How does a protein grip a surface that is largely polar loop? The site here, on the thioredoxin domain of the yeast protein disulfide-isomerase EUG1, mixes lysines, acidic residues and exposed backbone with a few greasy side chains. Water already serves those polar groups well, so a binder must replace the hydrogen bonds it displaces while covering what nonpolar surface it can. Our binder is a 120-residue nanobody. The structures are all computed models, and every effect on binding is a prediction, not a measurement.

Target sequence: YREGTAKPIVKSEEIPKEQKSNVYKIVGKTHDDIVHDDDKDVLVKYYATWCIHSKRFAPIYEEIANVLASDESVRDKILIAEVDSGANDILSFPVTGYPTIALYPAGNNSKPIIFNKIRNLEDVFEFIKESGT

Starting nanobody: QVQLQESGGGLVQAGGSLRLSCAASGSTSRFIAMGWYRQAPGKEREFVAGIYSDGGTYYADSVKGRFTISRDNDTVYLQMNSLKPEDTAVYYCAASKLAGERYLRQAKYWGQGTQVTVSS

Computed backbone of the complex, before any changes:
């Protein structure tokens, strides 16, 4: 129910002043600007803080980011990122399950490629190689 | 090709003011973070001020209350008031597609610098 001239509310966290991890924290108001990058593939974990599957995968996802950040040949070609879907509205890509892992290849202006294999380090690396640039 | 061009530097007496500007051109997408660094002779480049695309601002403690960063699209400004001799440095503009001080410090895009000299 809305009255008259009420504006829609699009939820977003504030942009973090610090990035404390090699997993880049995307917020609602930065999402579309970050994931559609001309030079980098962008892998995004859409998670919910109350989801046990998201919590169990988090340390694996962190390790993926750390391995890629330490590899000089690829660290400037891929961004490993996450967004808290409970705290940020992402209207361009509605997520129906958590966690959802999606790859936005460099130069992609359309929908991402969804990861649908087992959530482990090796399968995610293979996905990045096969689906990325 | 992305280019950043600073302007507004110069010589000013202590207690005076200067306004720096930096225009970014050649980018196909918006910069999430823009900001200013400075480097005095013989010292490491240090952060001065940054601003995000949503208008959020942040400052080094040494300039807080004296400097004001602002932004109009991909043009960023630094109003420097109550200038001190220790503010003497080359001021560099930086721009990043990612937010966070770490990413701005490691930014791909930098200006060539503009000299600010504050005489006592």
């Amino acid at each position: 129910y809305r009255e008259g001239t009420a504006k829609p509310i699009v939820k977003s966290e504030e942009i973090p002043k610090e990035q404390k991890s090699n997993v880049y924290k995307i917020v609602g108001k930065t999402h579309d600007d970050i994931v559609h990058d001309d030079d980098k593939d962008v892998l995004v974990k859409y998670y919910a803080t109350w989801c046990i599957h998201s919590k169990r995968f988090a340390p694996i996802y962190e390790e993926i980011a750390n391995v890629l950040a330490s590899d000089e040949s690829v660290r400037d070609k891929i961004l490993i990122a996450e967004v808290d879907s409970g705290a940020n509205d992402i209207l361009s890509f509605p997520v129906t399950g958590y966690p959802t892992i999606a790859l936005y290849p460099a130069g992609n202006n359309s929908k991402p490629i969804i990861f649908n294999k087992i959530r482990n380090l090796e399968d995610v690396f293979e996905f990045i190689k096969e689906s990325g640039t | 090709q992305v280019q950043l061009q600073e302007s507004g530097g110069g010589l000013v007496q202590a207690g005076g003011s200067l306004r720096l500007s930096c225009a970014a051109s050649g980018s196909t997408s918006r910069f999430i973070a823009m900001g200013w660094y400075r480097q005095a002779p013989g010292k490491e480049r240090e952060f001065v001020a940054g601003i995000y695309s949503d208008g959020g601002t942040y400052y080094a403690d040494s300039v807080k209350g004296r400097f004001t960063i602002s932004r109009d699209n991909d043009t960023v400004y630094l109003q420097m008031n109550s200038l001190k001799p220790e503010d003497t440095a080359v001021y560099y503009c930086a721009a990043s597609k990612l937010a966070g001080e770490r990413y701005l410090r490691q930014a791909k895009y930098w200006g060539q610098g503009t000299q600010v000299t504050v005489s006592s």

Numbering runs sequentially along each chain, with no antibody scheme. Each variant is made from and compared with the reference, the best design so far.

Q: The binder's R30, in the CDR1 loop, forms a salt bridge with target D33. What does R30H do?

A: Computed binding holds about level, and the reference stays. Histidine only grazes D33, while binder I32 loses its packing there and T28 loses its hydrogen bond to target D38. These contacts seem to contribute little, perhaps because water competes for the charged groups.

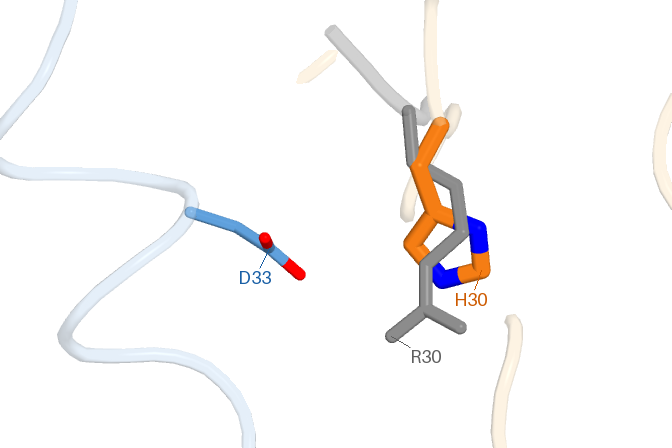
R30H beside target D33, with the old side chain gray, the new one orange and target residues blue. Only one of the repeated predictions is pictured each time, with dashes for its possible hydrogen bonds; a bond that most other predictions lack is treated as absent in the text.

Q: In CDR2, S53 brushes target I15, D54 lies against I15 and K29 and pairs with K29's charge, and Y58 rests on target K17. What comes of S53R, D54I and Y58I together?

A: This variant is expected to be a far weaker binder, and it has no reliable bound model. Removing an acid and adding a positive charge near K29 is a plausible cause, though the swaps cannot be separated.

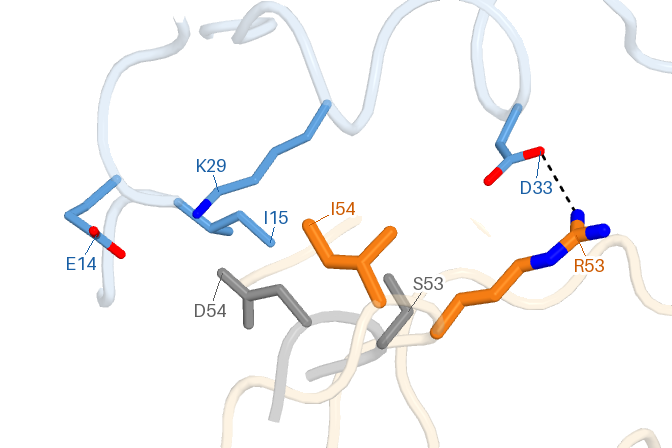
D54I and S53R with target E14, I15, K29 and D33.

Q: Binder I32 contacts target T30 and D33, T57 in CDR2 has no steady partner, and L98 in CDR3 nestles against target Y24, I34 and L79. How do I32Y, T57E and L98V fare?

A: Computed binding goes down sharply, with no convincing placement on the target. Tyrosine may crowd its spot while the shorter valine may underfill the hydrophobic patch, but neither is tested alone.

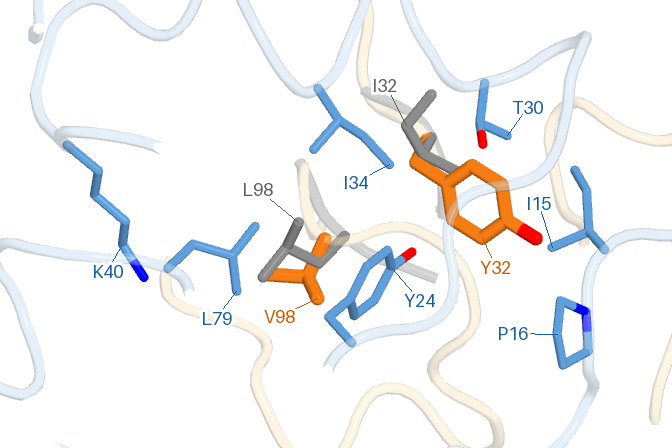
L98V and I32Y laid onto the reference pose, among target I15, P16, Y24, T30, I34, K40 and L79.

Q: What about D54Y, A99W and Y103S? Binder D54 pairs with target K29. In CDR3, A99's backbone hydrogen-bonds to target Y24, and Y103 leans on target Q19 and Y24.

A: A much weaker binder is expected, and its position is unresolved. Together the swaps remove a charge, add bulky rings and strip away a packing ring, any of which could be responsible.

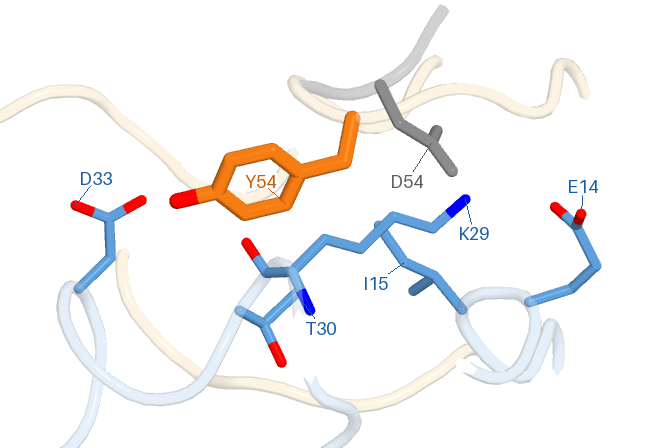
D54Y laid onto the reference pose, with target E14, I15, K29, T30 and D33.

Q: Y109 in CDR3 only skims target D39. What happens when Y109F removes its hydroxyl?

A: Predicted binding is essentially unchanged, so the starting design remains the reference. Phenylalanine makes no lasting target contact, suggesting that this position is peripheral.

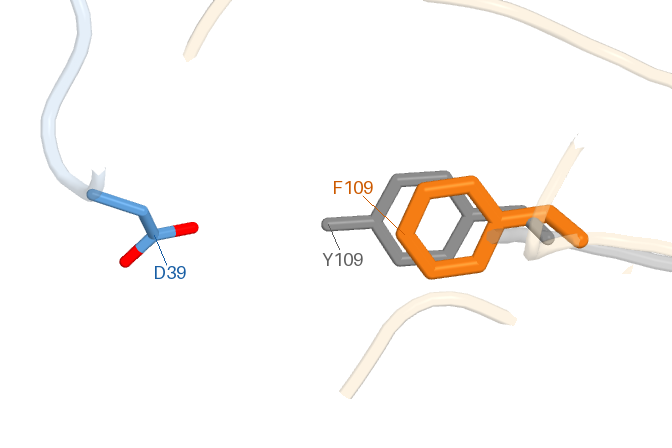
Y109F near target D39.

Q: Y52 in CDR2 lies against target I15 and hydrogen-bonds to the backbone of P16 and K17. In CDR3, L98 covers the hydrophobic patch and R102 bonds to target S21's backbone. What do Y52A, L98K and R102P do?

A: Computed binding falls a long way, leaving no trustworthy complex to inspect. Burying lysine among nonpolar groups is generally costly, and alanine and proline cannot make the old side-chain hydrogen bonds. All three may contribute.

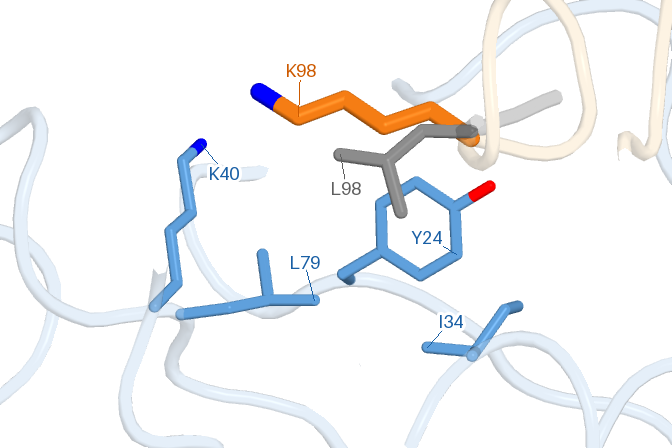
L98K with target Y24, I34, K40 and L79.

Q: Suppose only Y52 changes, at its station against target I15, P16 and K17. How does Y52Q compare?

A: It is expected to be a stronger binder and becomes the reference. Glutamine keeps the I15 packing and the bond to P16's backbone. Binder I32 trades target D33 for I15 and I34, and the backbone of binder T57 gains a hydrogen bond to K17. A slimmer polar side chain probably lets its neighbors settle more snugly.

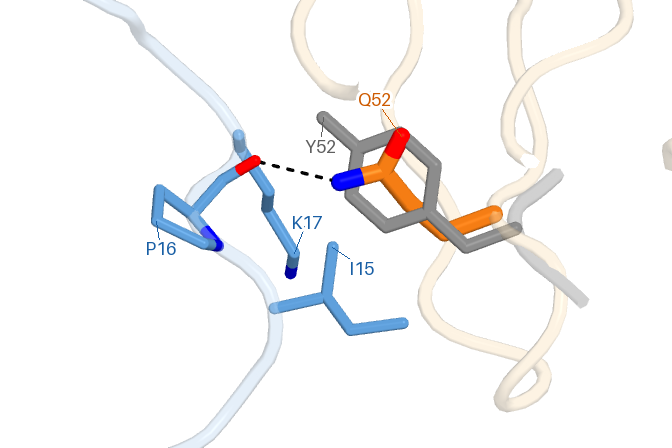
Y52Q with target I15, P16 and K17.

Q: Binder D54 touches target I15 and forms the salt bridge with K29. What does D54E, the same charge on a longer arm, do?

A: Computed binding goes down steeply. Glutamate still touches both residues, but the salt bridge disappears, as do the contacts of binder T57 and Y58 with target K17. The extra carbon apparently misplaces the charge and disturbs the loop, so even a conservative swap can be costly.

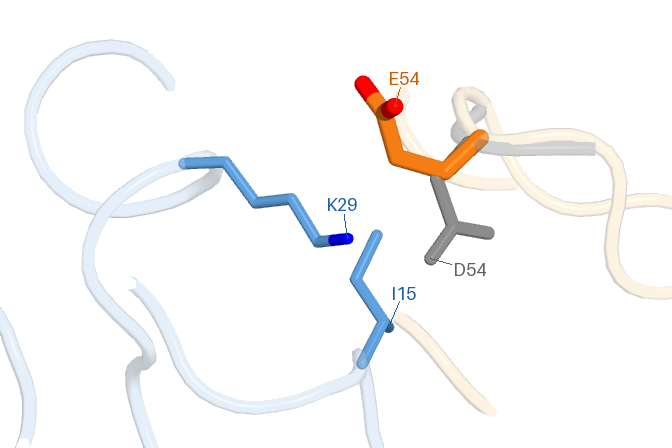
D54E with target I15 and K29.

Q: G100 in CDR3 lightly touches target P16, K17 and E18. What follows when G100A adds a methyl group?

A: There is no real change in computed binding, and glycine stays. Alanine packs against target E18 and Q19, and binder R102 gains a bond to target K20's backbone, but binder E101 loses its backbone bond with K17. The gains and the loss may cancel.

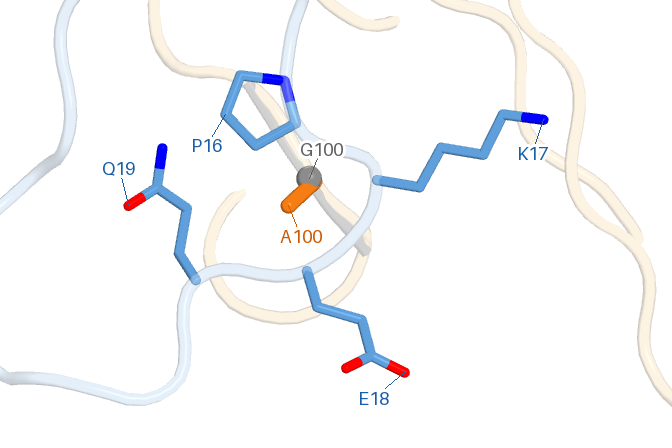
G100A with target P16, K17, E18 and Q19.

Q: Binder T57 now reaches target K17 through a backbone hydrogen bond. What is the effect of T57D?

A: Computed binding goes up, and D57 joins Q52 in the reference. The same backbone bond persists, so direct contacts do not explain the gain. Longer-range attraction to the positive K17 is one possibility.

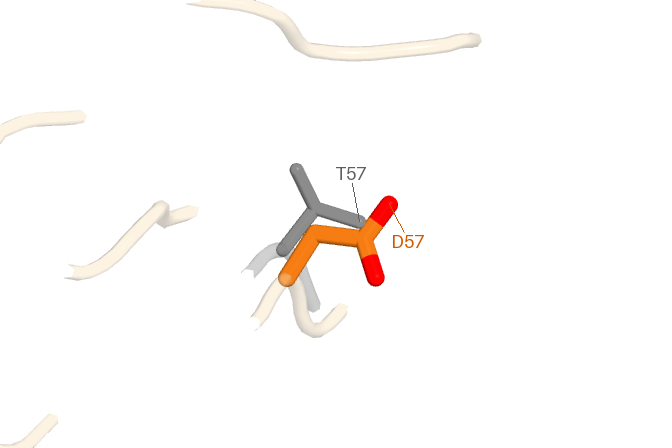
T57D, with no target residue close enough to be drawn.

Q: Next door, binder Y58 rests its ring on target K17. How does Y58R fare?

A: The prediction is a weaker binder. Arginine finds no steady partner, although binder Q52 gains a bond to target I15's backbone. A ring can lie along lysine's hydrocarbon stem, whereas another positive charge is probably repelled.

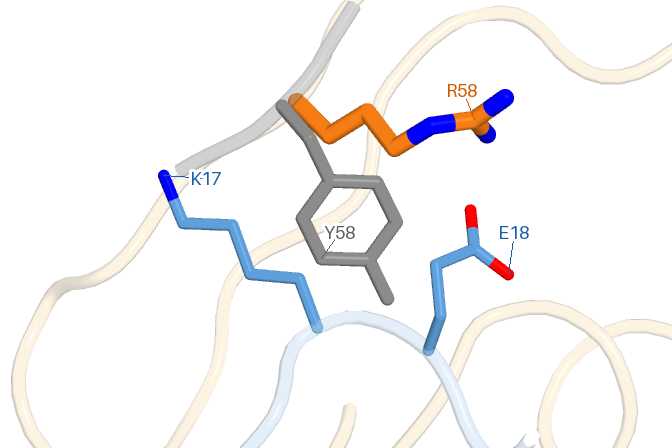
Y58R with target K17 and E18.

Q: T28 in CDR1 now just brushes target D38. In CDR3, E101 pairs backbone to backbone with target K17, and Y103 covers target Q19 and Y24. What do T28I, E101D and Y103T bring?

A: Computed binding drops heavily. Isoleucine packs against target H36, D37, D38 and G107 and makes a backbone bond to D38, which also gains a salt bridge from binder K97. But T103 loses steady contact, and D101, though keeping its backbone bond, sits near the like charge of target E18. Binder Q52, D54 and D57 also lose hydrogen bonds. New contacts at the edge seemingly cannot repay losses at the center.

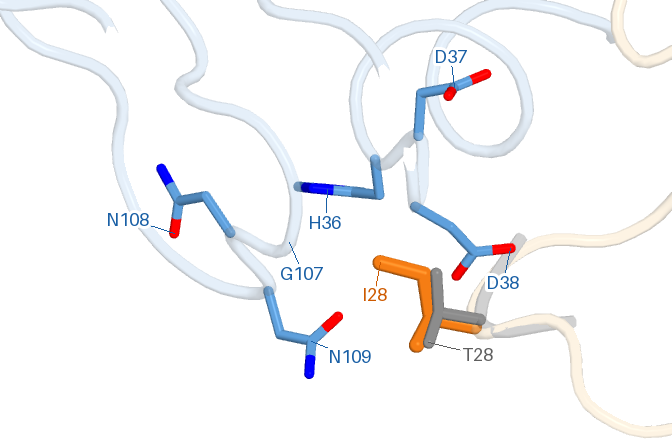
T28I, with the old binder laid onto the new pose, beside target H36, D37, D38, G107, N108 and N109.

Q: Binder Q52 touches target I15 and K17 and bonds to P16's backbone, S53 grazes I15, and D57's backbone bonds to K17. What about Q52L, S53I and D57T?

A: This variant is expected to bind more weakly. Leucine keeps the I15 packing but cannot make glutamine's hydrogen bond, I53 only skims the target, and T57 retains its backbone bond. Binder R30 and I32 gain packing on target D33, while D54, Y58 and R102 lose contacts with target I15, K17 and N22, respectively. Undoing T57D probably explains part of the decline.

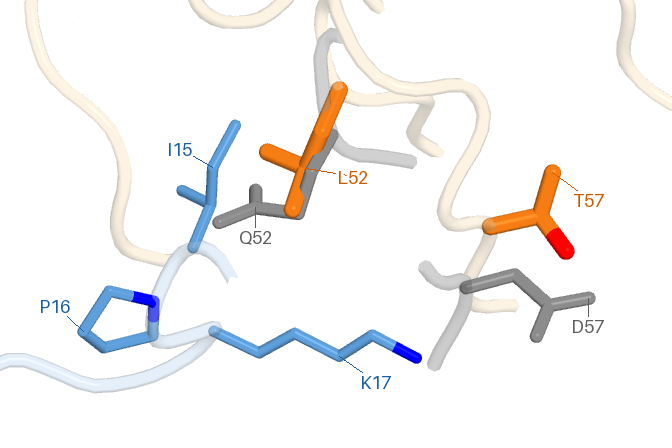
Q52L and D57T with target I15, P16 and K17.

Q: With binder T28 near target D38, and Q52 and D57 along the target's I15 to K17 stretch, how do T28S, Q52F and D57T compare?

A: Computed binding goes down. Serine gains a hydrogen bond to D38, but F52 offers only packing on I15 and K17, and T57 hardly reaches K17. Binder D54 and R102 lose bonds to the target backbone. This fits a preference for polar 52 and acidic 57, without isolating either.

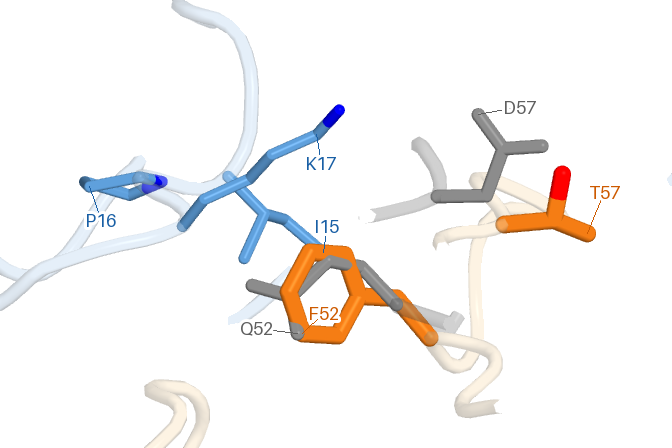
Q52F and D57T with target I15, P16 and K17.

Q: Binder Y58 rests on target K17, L98 contacts target Y24 and L79, and A99's backbone bonds to Y24. What results from Y58F, L98M and A99G?

A: A stronger binder is expected, and all three swaps enter the reference. Each new residue keeps its predecessor's contacts, and binder Q52 adds a bond to target I15's backbone. Flexible methionine and tiny glycine may ease the fit, but no single swap can take the credit.

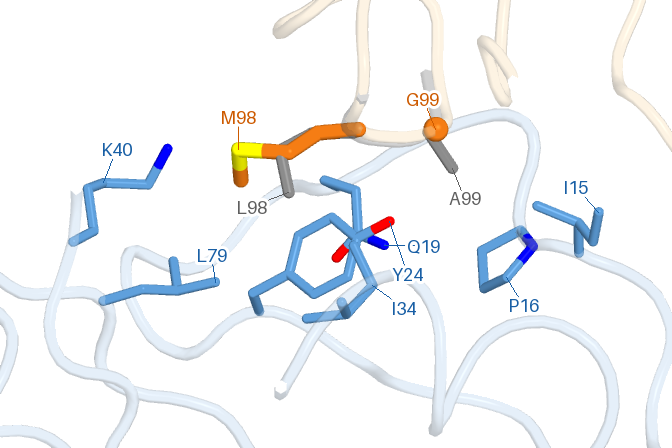
L98M and A99G with target I15, P16, Q19, Y24, I34, K40 and L79.

The best design overall carries Y52Q, T57D, Y58F, L98M and A99G. Its interface is modeled with confidence, and it is expected to be a far stronger binder than the start.

Final nanobody: QVQLQESGGGLVQAGGSLRLSCAASGSTSRFIAMGWYRQAPGKEREFVAGIQSDGGDFYADSVKGRFTISRDNDTVYLQMNSLKPEDTAVYYCAASKMGGERYLRQAKYWGQGTQVTVSS

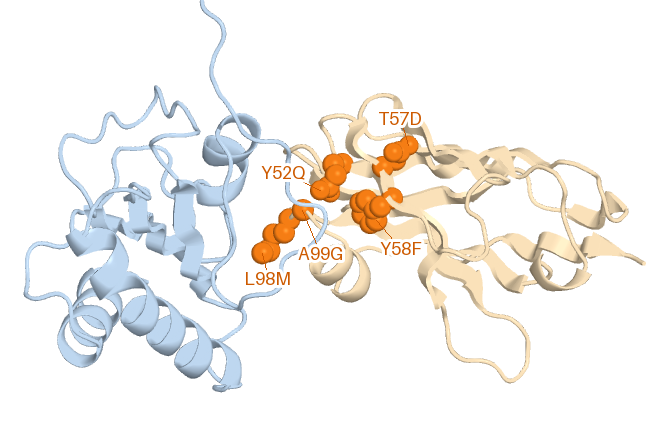
The whole final complex, with the target pale blue, the binder pale orange and side chains that differ from the start as orange spheres.

The predictions favor a binder that hydrogen-bonds to the target's exposed loop backbone and covers the nonpolar surface beside it. In CDR2, that means a slim polar glutamine at 52, a short aspartate at 54 to meet target K29, another aspartate at 57, and an aromatic ring at 58 against target K17. In CDR1, I32 supplies packing on target I15, T30 and I34.

In CDR3, they favor methionine or leucine at 98 against target Y24 and L79, a small residue at 99, the hydrogen bonds of E101 and R102, and a ring at 103 over target Q19 and Y24, though this evidence comes from combined swaps. Binder positions 30, 100 and 109 tolerate the changes tried. The models argue against lengthening the acid at 54 or putting a positive charge at 58 and, less directly, against charge at 98, bulk at 99, a nonpolar residue at 52, or giving up central contacts for new ones at the rim.